Shaping a minibinder against a muconolactone isomerase domain protein

The starting design is a helical minibinder of 94 residues, set against a muconolactone isomerase domain-containing protein from Actinomycetota. All the structures and binding effects described here come from computation, and none has been measured.

The target: MKFLVIDRGGSIELSPTEGESLFMQTRDWVRDMMDSGKIEMAYALSGEMASVMIYNVESNEELDDMLQDYPLSNYSVFEVYPLSDALRSFEKAAGVFGMRRQMAA

The starting binder: SKEKLRELLEEAFEAIVAAVIKDDREELREAVEEAVEELEEEADDEEMKALVEALKALYEIVKETDPNDNFDPIKRLAIQFLAALAQAIKDRSS

This is the structural model for those sequences.
């Protein structure tokens, strides 16, 4: 089961010392999860306080456990998106929007 | 080339992710448009051609949608496309 997870900084601020330690722990944790295949891809956006990761897990419970184990979790707001066959999703969406245009014309 | 294609896929992924995170419809439209133009020229296999066709469908949806409409359906669709981009990048990273 795959999920795209957007991680944004929350309202709780970190001191510089606490932040450095947590960012290093997070880097190490993400590396370990990528090595195990539980995270397939991770991007931290330059200039943004945000990241995107694709999780590959066996269950919703495993995802929840991993998000709780994420070192920055107490300072994060997560958006979680279940992933499906993207090409099929686009074909369905294109059909729906095409019907909307035709009906509106 | 495979390396050129992978780099273009990574650029598209990053640009679309940035627009999605900002909830910026106009930035998404621009990122998707650029990705179509660059990837279509380099797509040389059936999987890449299918990906480009899906990206064109996303572009038409973003372009034709009223800017006052709810962005969430478009955002969710862009996110499904990000999954396809990630897989395409992974497949070309060996």
């Amino acid at each position: 089961m795959k999920f795209l997870v957007i991680d944004r900084g929350g309202s709780i601020e970190l001191s510089p010392t606490e932040g450095e330690s947590l960012f290093m722990q997070t880097r190490d944790w993400v590396r370990d999860m990528m090595d195990s295949g539980k995270i397939e891809m991770a991007y931290a956006l330059s200039g943004e306080m945000a990241s995107v990761m694709i999780y590959n897990v066996e269950s919703n419970e495993e995802l929840d456990d991993m998000l709780q184990d994420y070192p920055l979790s107490n300072y994060s707001v997560f958006e979680v998106y279940p992933l499906s066959d993207a090409l099929r999703s686009f074909e369905k969406a294109a059909g729906v929007f095409g019907m909307r245009r035709q009906m509106a014309a | 080339s495979k390396e050129k294609l992978r780099e273009l896929l990574e650029e598209a992924f990053e640009a679309i992710v940035a627009a999605v995170i900002k909830d910026d419809r106009e930035e998404l439209r621009e990122a998707v448009e650029e990705a179509v133009e660059e990837l279509e020229e380099e797509a040389d296999d059936e999987e890449m051609k299918a990906l480009v066709e899906a990206l064109k469908a996303l572009y038409e949806i973003v372009k034709e949608t009223d800017p006052n409409d709810n962005f969430d359906p478009i955002k969710r669709l862009a996110i499904q496309f990000l999954a396809a981009l990630a897989q395409a990048i992974k497949d070309r990273s060996s």

The binder's first helix lies on the target's strands, with Phe13, Val17 and Ile21 covering a patch that includes target Met41, Tyr43 and Val52. Its fourth helix also rests on the strands, placing Ile79 and Leu82 on target Leu4 and forming a salt bridge from Lys75 to target Glu79. Binder Ala54, Leu58, Leu77 and Phe81 gather around Phe90 on a target helix. Each new design is made from the incumbent, the best design so far, and compared with it.

The first design makes the changes Lys22Arg and Ala57Ile, and it is predicted to be the stronger binder. Lys22, in the first helix, only grazes target Glu48, whereas arginine forms a salt bridge with it and lies against target Leu45. In the third helix, Ala57 scarcely reaches target Ala94, while the larger isoleucine meets target Phe90. Either gain could account for the result, and both changes pass into the new incumbent.

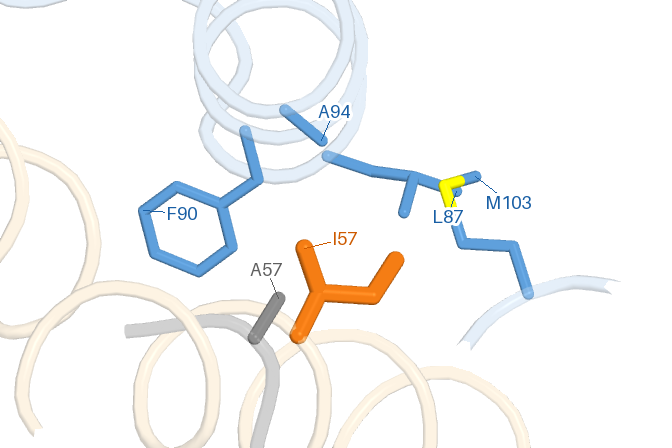
Ala57Ile beside target Leu87, Phe90 and Ala94, with the old side chain gray, the new one orange and the target's residues blue. Throughout, dashed lines are the polar contacts of just the one model drawn; the description keeps to bonds found in a majority of the models.

With Glu60Ile and Ala83Ile, predicted association is strongly disfavored relative to the incumbent. Glu60 had rested on target Met99 and Ala83 on target Leu83, but the variant cannot be placed reliably, so its contacts are unknown. A branched side chain may be too bulky at position 83, though Glu60Ile could also be responsible.

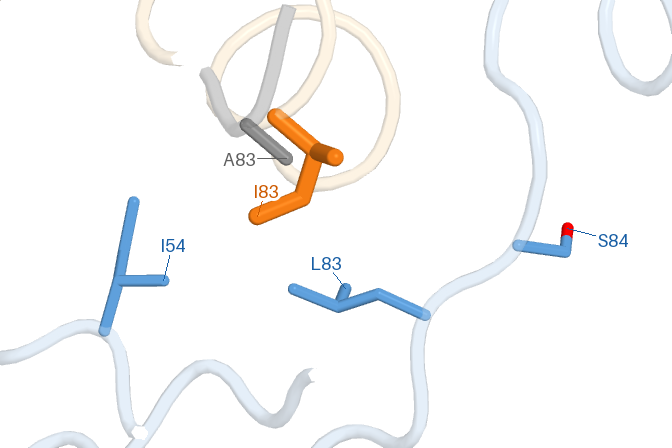
Ala83Ile with target Ile54, Leu83 and Ser84.

Next come Arg22Glu and Leu77Phe, and the predicted affinity falls. Glutamate at 22 replaces the salt bridge to target Glu48 with a meeting of negative charges, a likely source of repulsion. In the fourth helix, phenylalanine keeps leucine's contacts with target Phe90 and Ala93 but loses target Ser89.

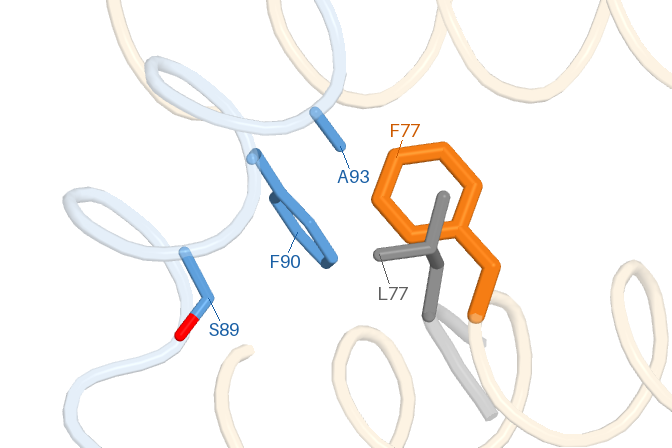
Leu77Phe with target Ser89, Phe90 and Ala93.

A design with Glu14Met and Val20Met is modelled as the weaker binder. Methionine at 14 lies on target Tyr43 just as glutamate does. Val20 lightly touches target Ile6 and Arg8, while its replacement finds no lasting contact. Nearby, binder Asp23 loses a salt bridge to target Arg8, which suggests that the end of the first helix is disturbed.

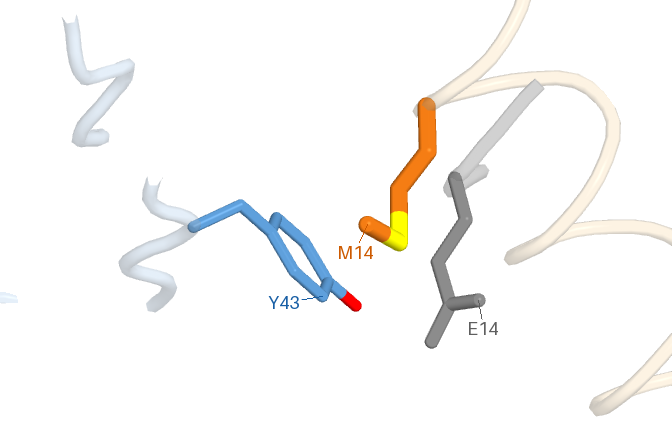
Glu14Met against target Tyr43.

For the binder carrying Asp23Gln and Leu77Arg, computed association is much less favorable. Neutral glutamine in the loop after the first helix gives up aspartate's salt bridge to target Arg8. Arginine at 77 still reaches target Phe90 and Ala93, but brings a charge into nonpolar surroundings. Both are plausible costs.

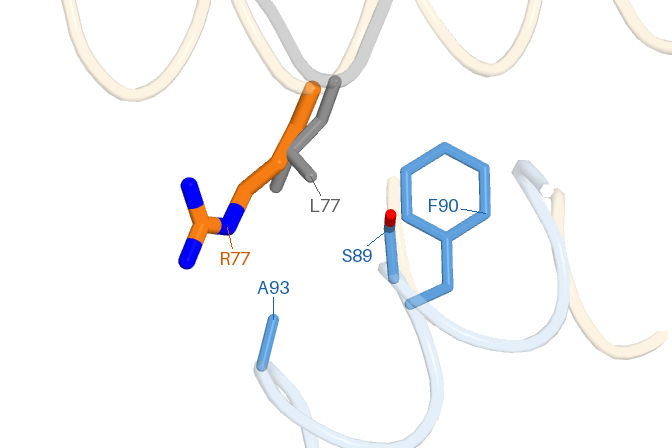
Leu77Arg with target Ser89, Phe90 and Ala93.

With Val17Ala and Asp72Met, the predicted affinity rises. Alanine keeps valine's contact with target Tyr43 and lets go of target Val52, while binder Ile21 shifts from target Ala50 to Ser51. Position 72, in the fourth helix, only brushes target Tyr81 before and after. These contacts offer no clear reason for the gain. Both changes join the incumbent.

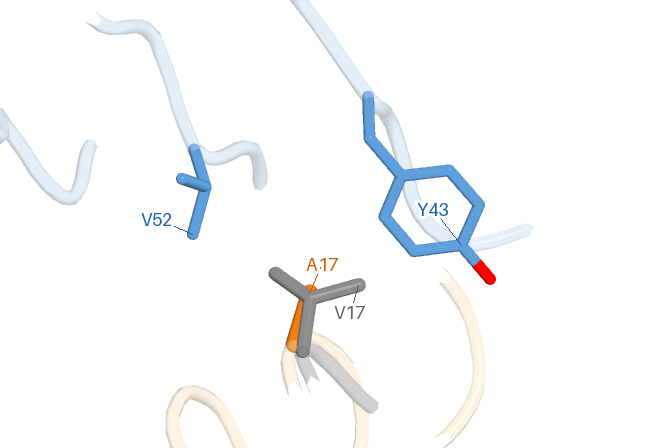
Val17Ala with target Tyr43 and Val52.

The single change Val20Asn gives a far weaker binder by prediction. Valine sits at the fringe of target Ile6 and Arg8, and with asparagine the complex has no dependable arrangement. So slight a contact hardly explains the loss. Valine may instead support the binder's own shape in a way that neither polar asparagine nor longer methionine does.

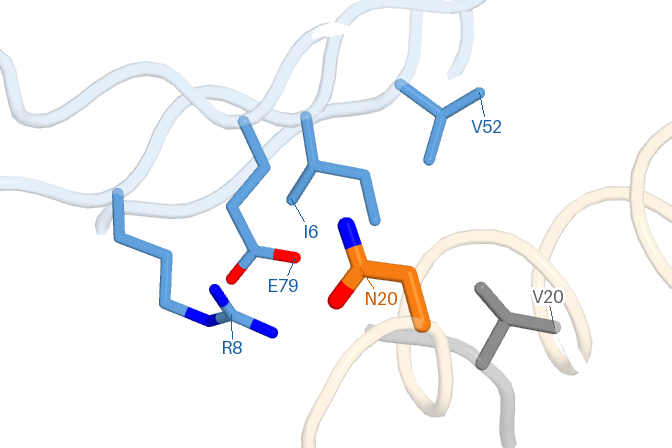
Val20Asn, laid onto the earlier design's pose, with target Ile6, Arg8, Val52 and Glu79.

For Lys90Tyr, also made alone, predicted association is disfavored. Lys90, near the end of the fourth helix, is only loosely in touch with target Glu40 in the incumbent, and tyrosine makes no persistent contact at all. A positive charge near that carboxylate seems useful even without a firm salt bridge.

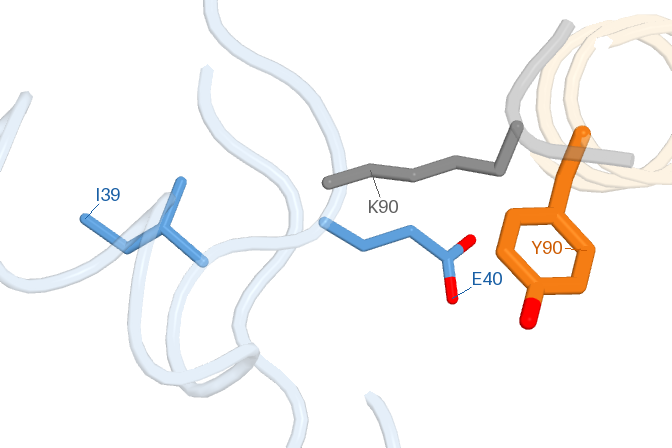
Lys90Tyr near target Ile39 and Glu40.

With Phe81Met, the computed affinity goes up. Both side chains reach from the fourth helix to target Phe90, so the difference shows in other binder residues. Ile57 gains target Ala94, Lys90 forms a salt bridge with target Glu40, and Gln80 trades a hydrogen bond to the backbone of target Pro82 for one to target Ser89, which Leu77 no longer touches. Flexible methionine may let the surfaces settle together better than a rigid ring does. This design becomes the incumbent.

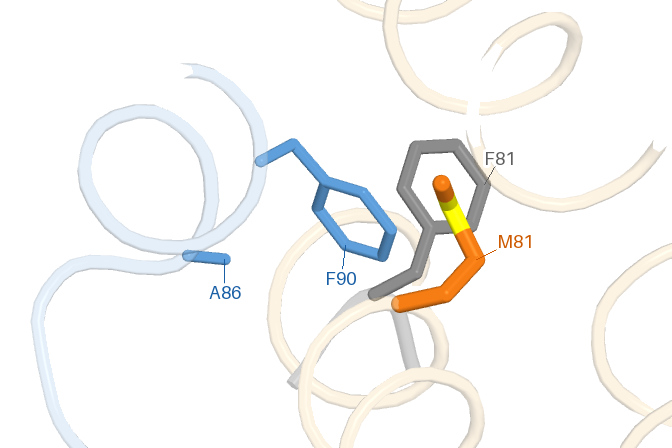
Phe81Met with target Ala86 and Phe90.

The Leu58Tyr and Leu77Met variant is expected to bind more weakly. Tyrosine at 58 stays on target Phe90, but methionine at 77 loses leucine's hold on target Phe90 and Ala93, and binder Ile57 also slips off that ring. The hydrophobic cluster appears to depend on shape as well as on nonpolar character.

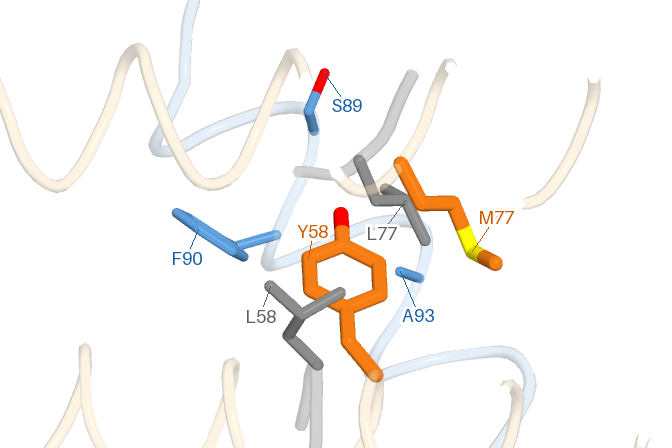
Leu77Met and Leu58Tyr with target Ser89, Phe90 and Ala93.

With Arg22Gln and Leu51Phe, association is predicted to be less favorable than the incumbent's. Glutamine keeps the contact with target Leu45 but cannot form a salt bridge with target Glu48. Position 51, in the third helix, stays clear of the target either way. The missing charge is a likely cause, though binder Gln80 also loses hydrogen bonds to target Ser84 and Ser89.

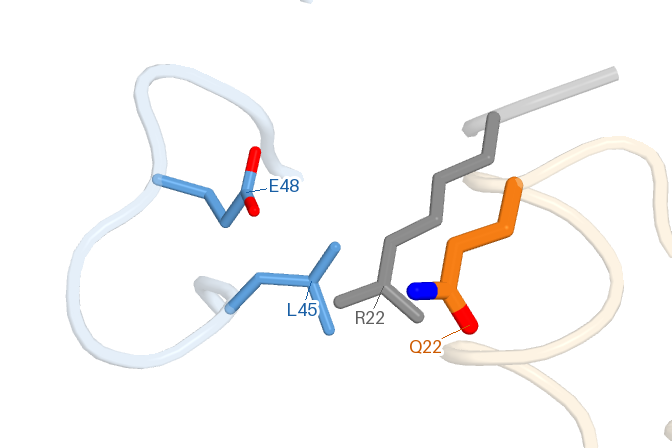
Arg22Gln with target Leu45 and Glu48.

Leu77Gln and Ile89Leu together lower the predicted affinity. Glutamine keeps leucine's contacts and adds hydrogen bonds to target Ser89 and the backbone of target Phe90, while position 89 stays on target Met41. Meanwhile, binder Gln80 loses its own bond to target Ser89. The new bonds may not repay the cost of taking a polar amide out of water.

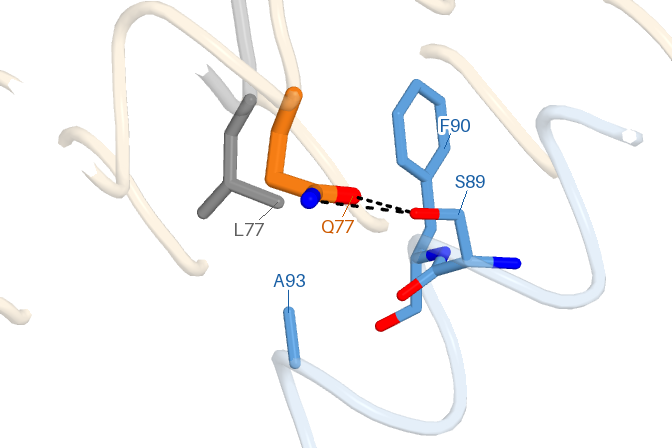
Leu77Gln with target Ser89, Phe90 and Ala93.

The design with Ile61Phe and Lys75Met is modelled as a much weaker binder. Phenylalanine in the third helix keeps target Phe97 and adds Ala93. Methionine at 75 removes a positive charge from beside target Arg8, but also the salt bridge to target Glu79, and binder Asp23 loses its bridge to target Arg8. These charges may work as a network, which the extra packing does not replace.

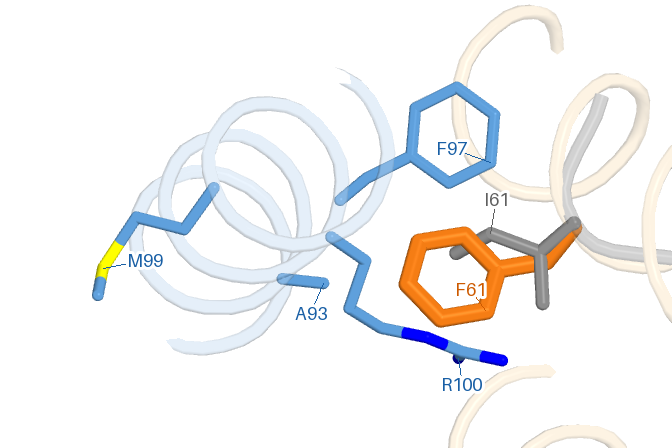
Ile61Phe with target Ala93, Phe97, Met99 and Arg100.

For Ile61Leu with Gln80Phe, predicted association is heavily disfavored. Leucine stays on target Phe97, as isoleucine does. Phenylalanine at 80 lies against target Leu83, Ala86 and Ser89, but cannot make glutamine's hydrogen bonds to target Ser84 and Ser89. Covering those polar groups without a partner is the more visible problem, although Ile61Leu may contribute.

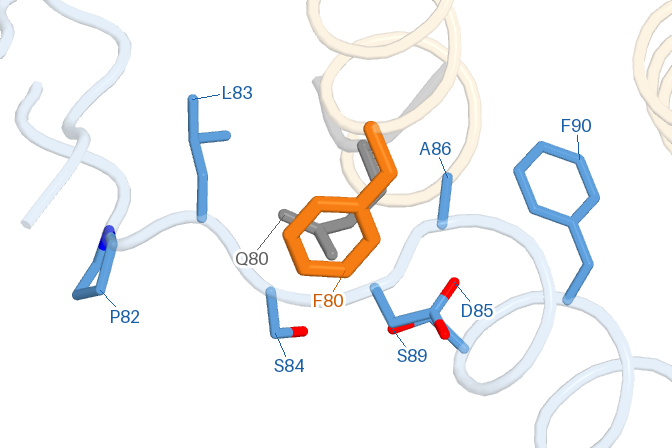
Gln80Phe with the target stretch from Pro82 to Ala86, along with Ser89 and Phe90.

With Leu58Met and Lys75Ser, the computed affinity drops sharply. Methionine keeps leucine's contact with target Phe90, but short, neutral serine loses the salt bridge to target Glu79. The binder gains contacts at target Val96 and Arg100 while its first helix sheds others at target Tyr43, Leu45 and Ser51. Lys75 may help hold the binder in position on the strands.

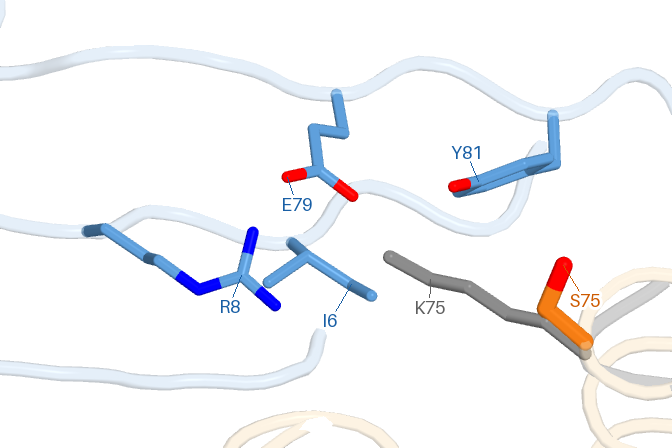
Lys75Ser with target Ile6, Arg8, Glu79 and Tyr81.

A design combining Glu14Lys and Ala83Gly is predicted to be neither stronger nor weaker. Lysine lies on target Tyr43 as glutamate does, suggesting that the sign of the charge matters little here. Glycine retains only a faint touch on target Leu83, while binder Phe13 gains target Ile54. The effects may be small or may cancel, and the incumbent stays.

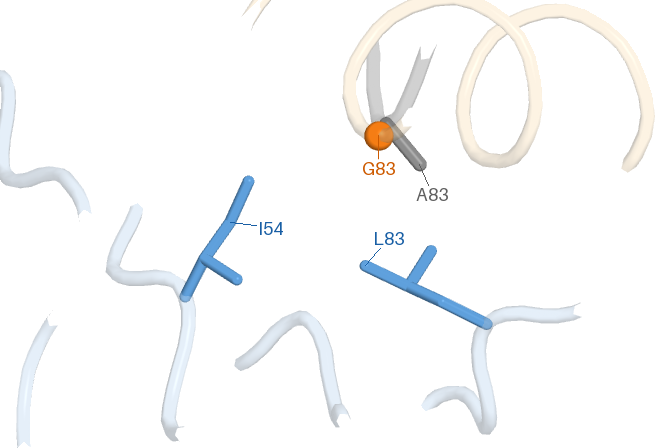
Ala83Gly with target Ile54 and Leu83.

For Glu14Leu with Arg22Val, modelled association is far less favorable. Leucine preserves the contact with target Tyr43, but valine reaches neither target Leu45 nor Glu48. Binder Ala17, Ile21 and Asp23 lose contacts as well, the last its salt bridge to target Arg8. This fits a role for Arg22 in anchoring the end of the first helix.

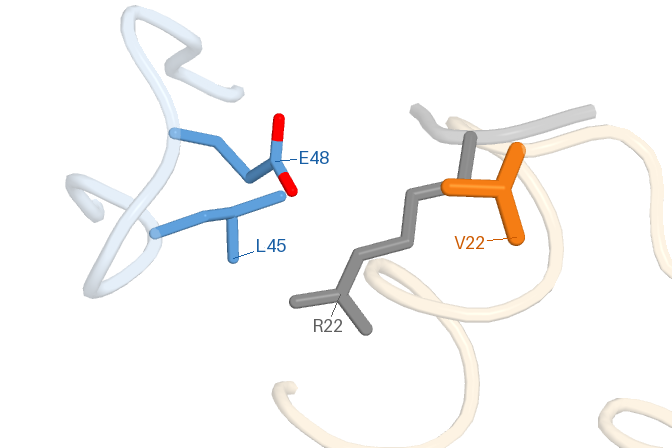
Arg22Val with target Leu45 and Glu48.

With Glu53Asp and Ala84Leu, the predicted affinity increases. Position 53, in the third helix, has no stable contact with the target in either form. Ala84 only skims target Ala86, whereas leucine extends from the fourth helix to target Ala86, Leu87 and Phe90. Filling that nonpolar space is the likelier explanation, though the changes are not separated. Both enter the incumbent.

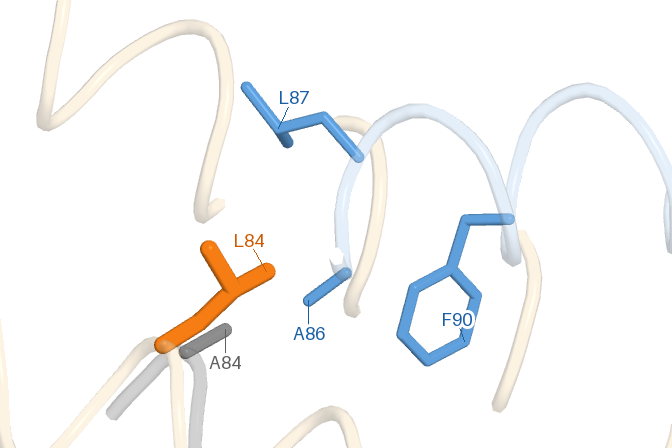
Ala84Leu with target Ala86, Leu87 and Phe90.

The Glu14Ser and Ile21Val variant is computed to bind about as well as the incumbent. Serine still touches target Tyr43. Valine gives up isoleucine's contacts with target Ser51 and Val52, but keeps target Leu45 and the backbone hydrogen bond to target Arg8. Some packing here appears dispensable, and the incumbent stands.

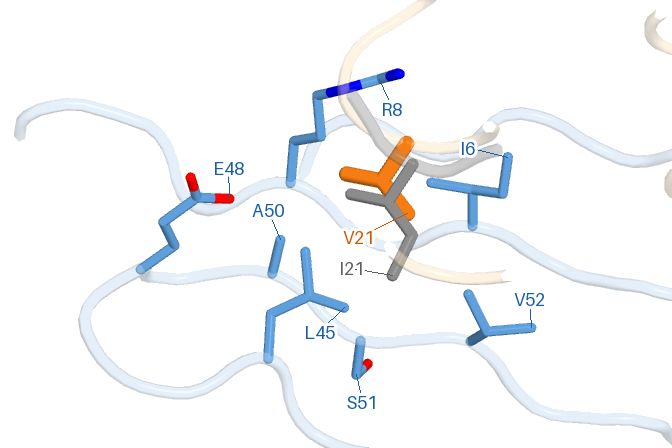
Ile21Val with target Arg8, Leu45, Ser51 and Val52.

The best design overall carries Val17Ala, Lys22Arg, Glu53Asp, Ala57Ile, Asp72Met, Phe81Met and Ala84Leu. Its interface is modelled with confidence, and it is predicted to bind far better than the starting design.

Its sequence: SKEKLRELLEEAFEAIAAAVIRDDREELREAVEEAVEELEEEADDEEMKALVDALKILYEIVKETDPNDNFMPIKRLAIQMLALLAQAIKDRSS

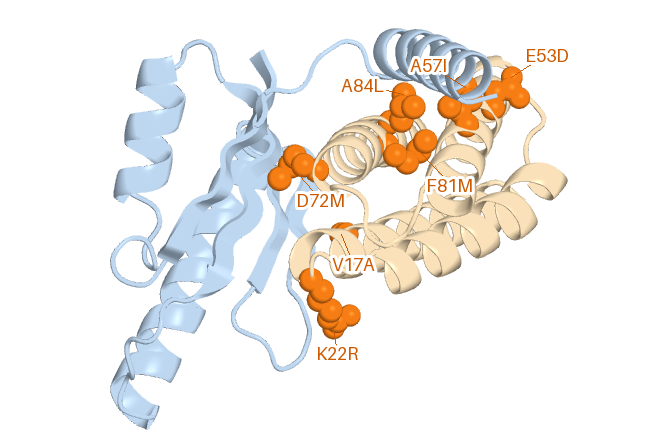
The whole final complex, with the target pale blue, the binder pale orange and the side chains that differ from the start as orange spheres.

The predictions favor a closely fitted aliphatic cluster around target Phe90, built from binder Ala54, Ile57, Leu58, Leu77, Met81 and Leu84, with Ile61 further along at target Phe97. Methionine at 81 is the one gain shown in isolation. Every design replacing Leu77, Leu58 or Ile61 fares worse, though always with a second change present. On the target's strands, binder Phe13, Ile21, Ile79, Leu82 and Ile89 supply nonpolar cover, and small side chains suffice at 17 and 83. Binder position 14 accepts lysine or serine, while the designs with methionine or leucine there are predicted to be weaker, possibly because of the accompanying changes.

Around this core, the predictions favor matched polar partners: binder Arg22 for target Glu48, Asp23 for target Arg8, Lys75 for target Glu79, Lys90 for target Glu40, and Gln80 for hydrogen bonding to target Ser84. They argue against neutralizing or reversing those charges, replacing Gln80 with a ring, putting a polar side chain at binder position 20 or 77, and, more tentatively, adding bulk at 83.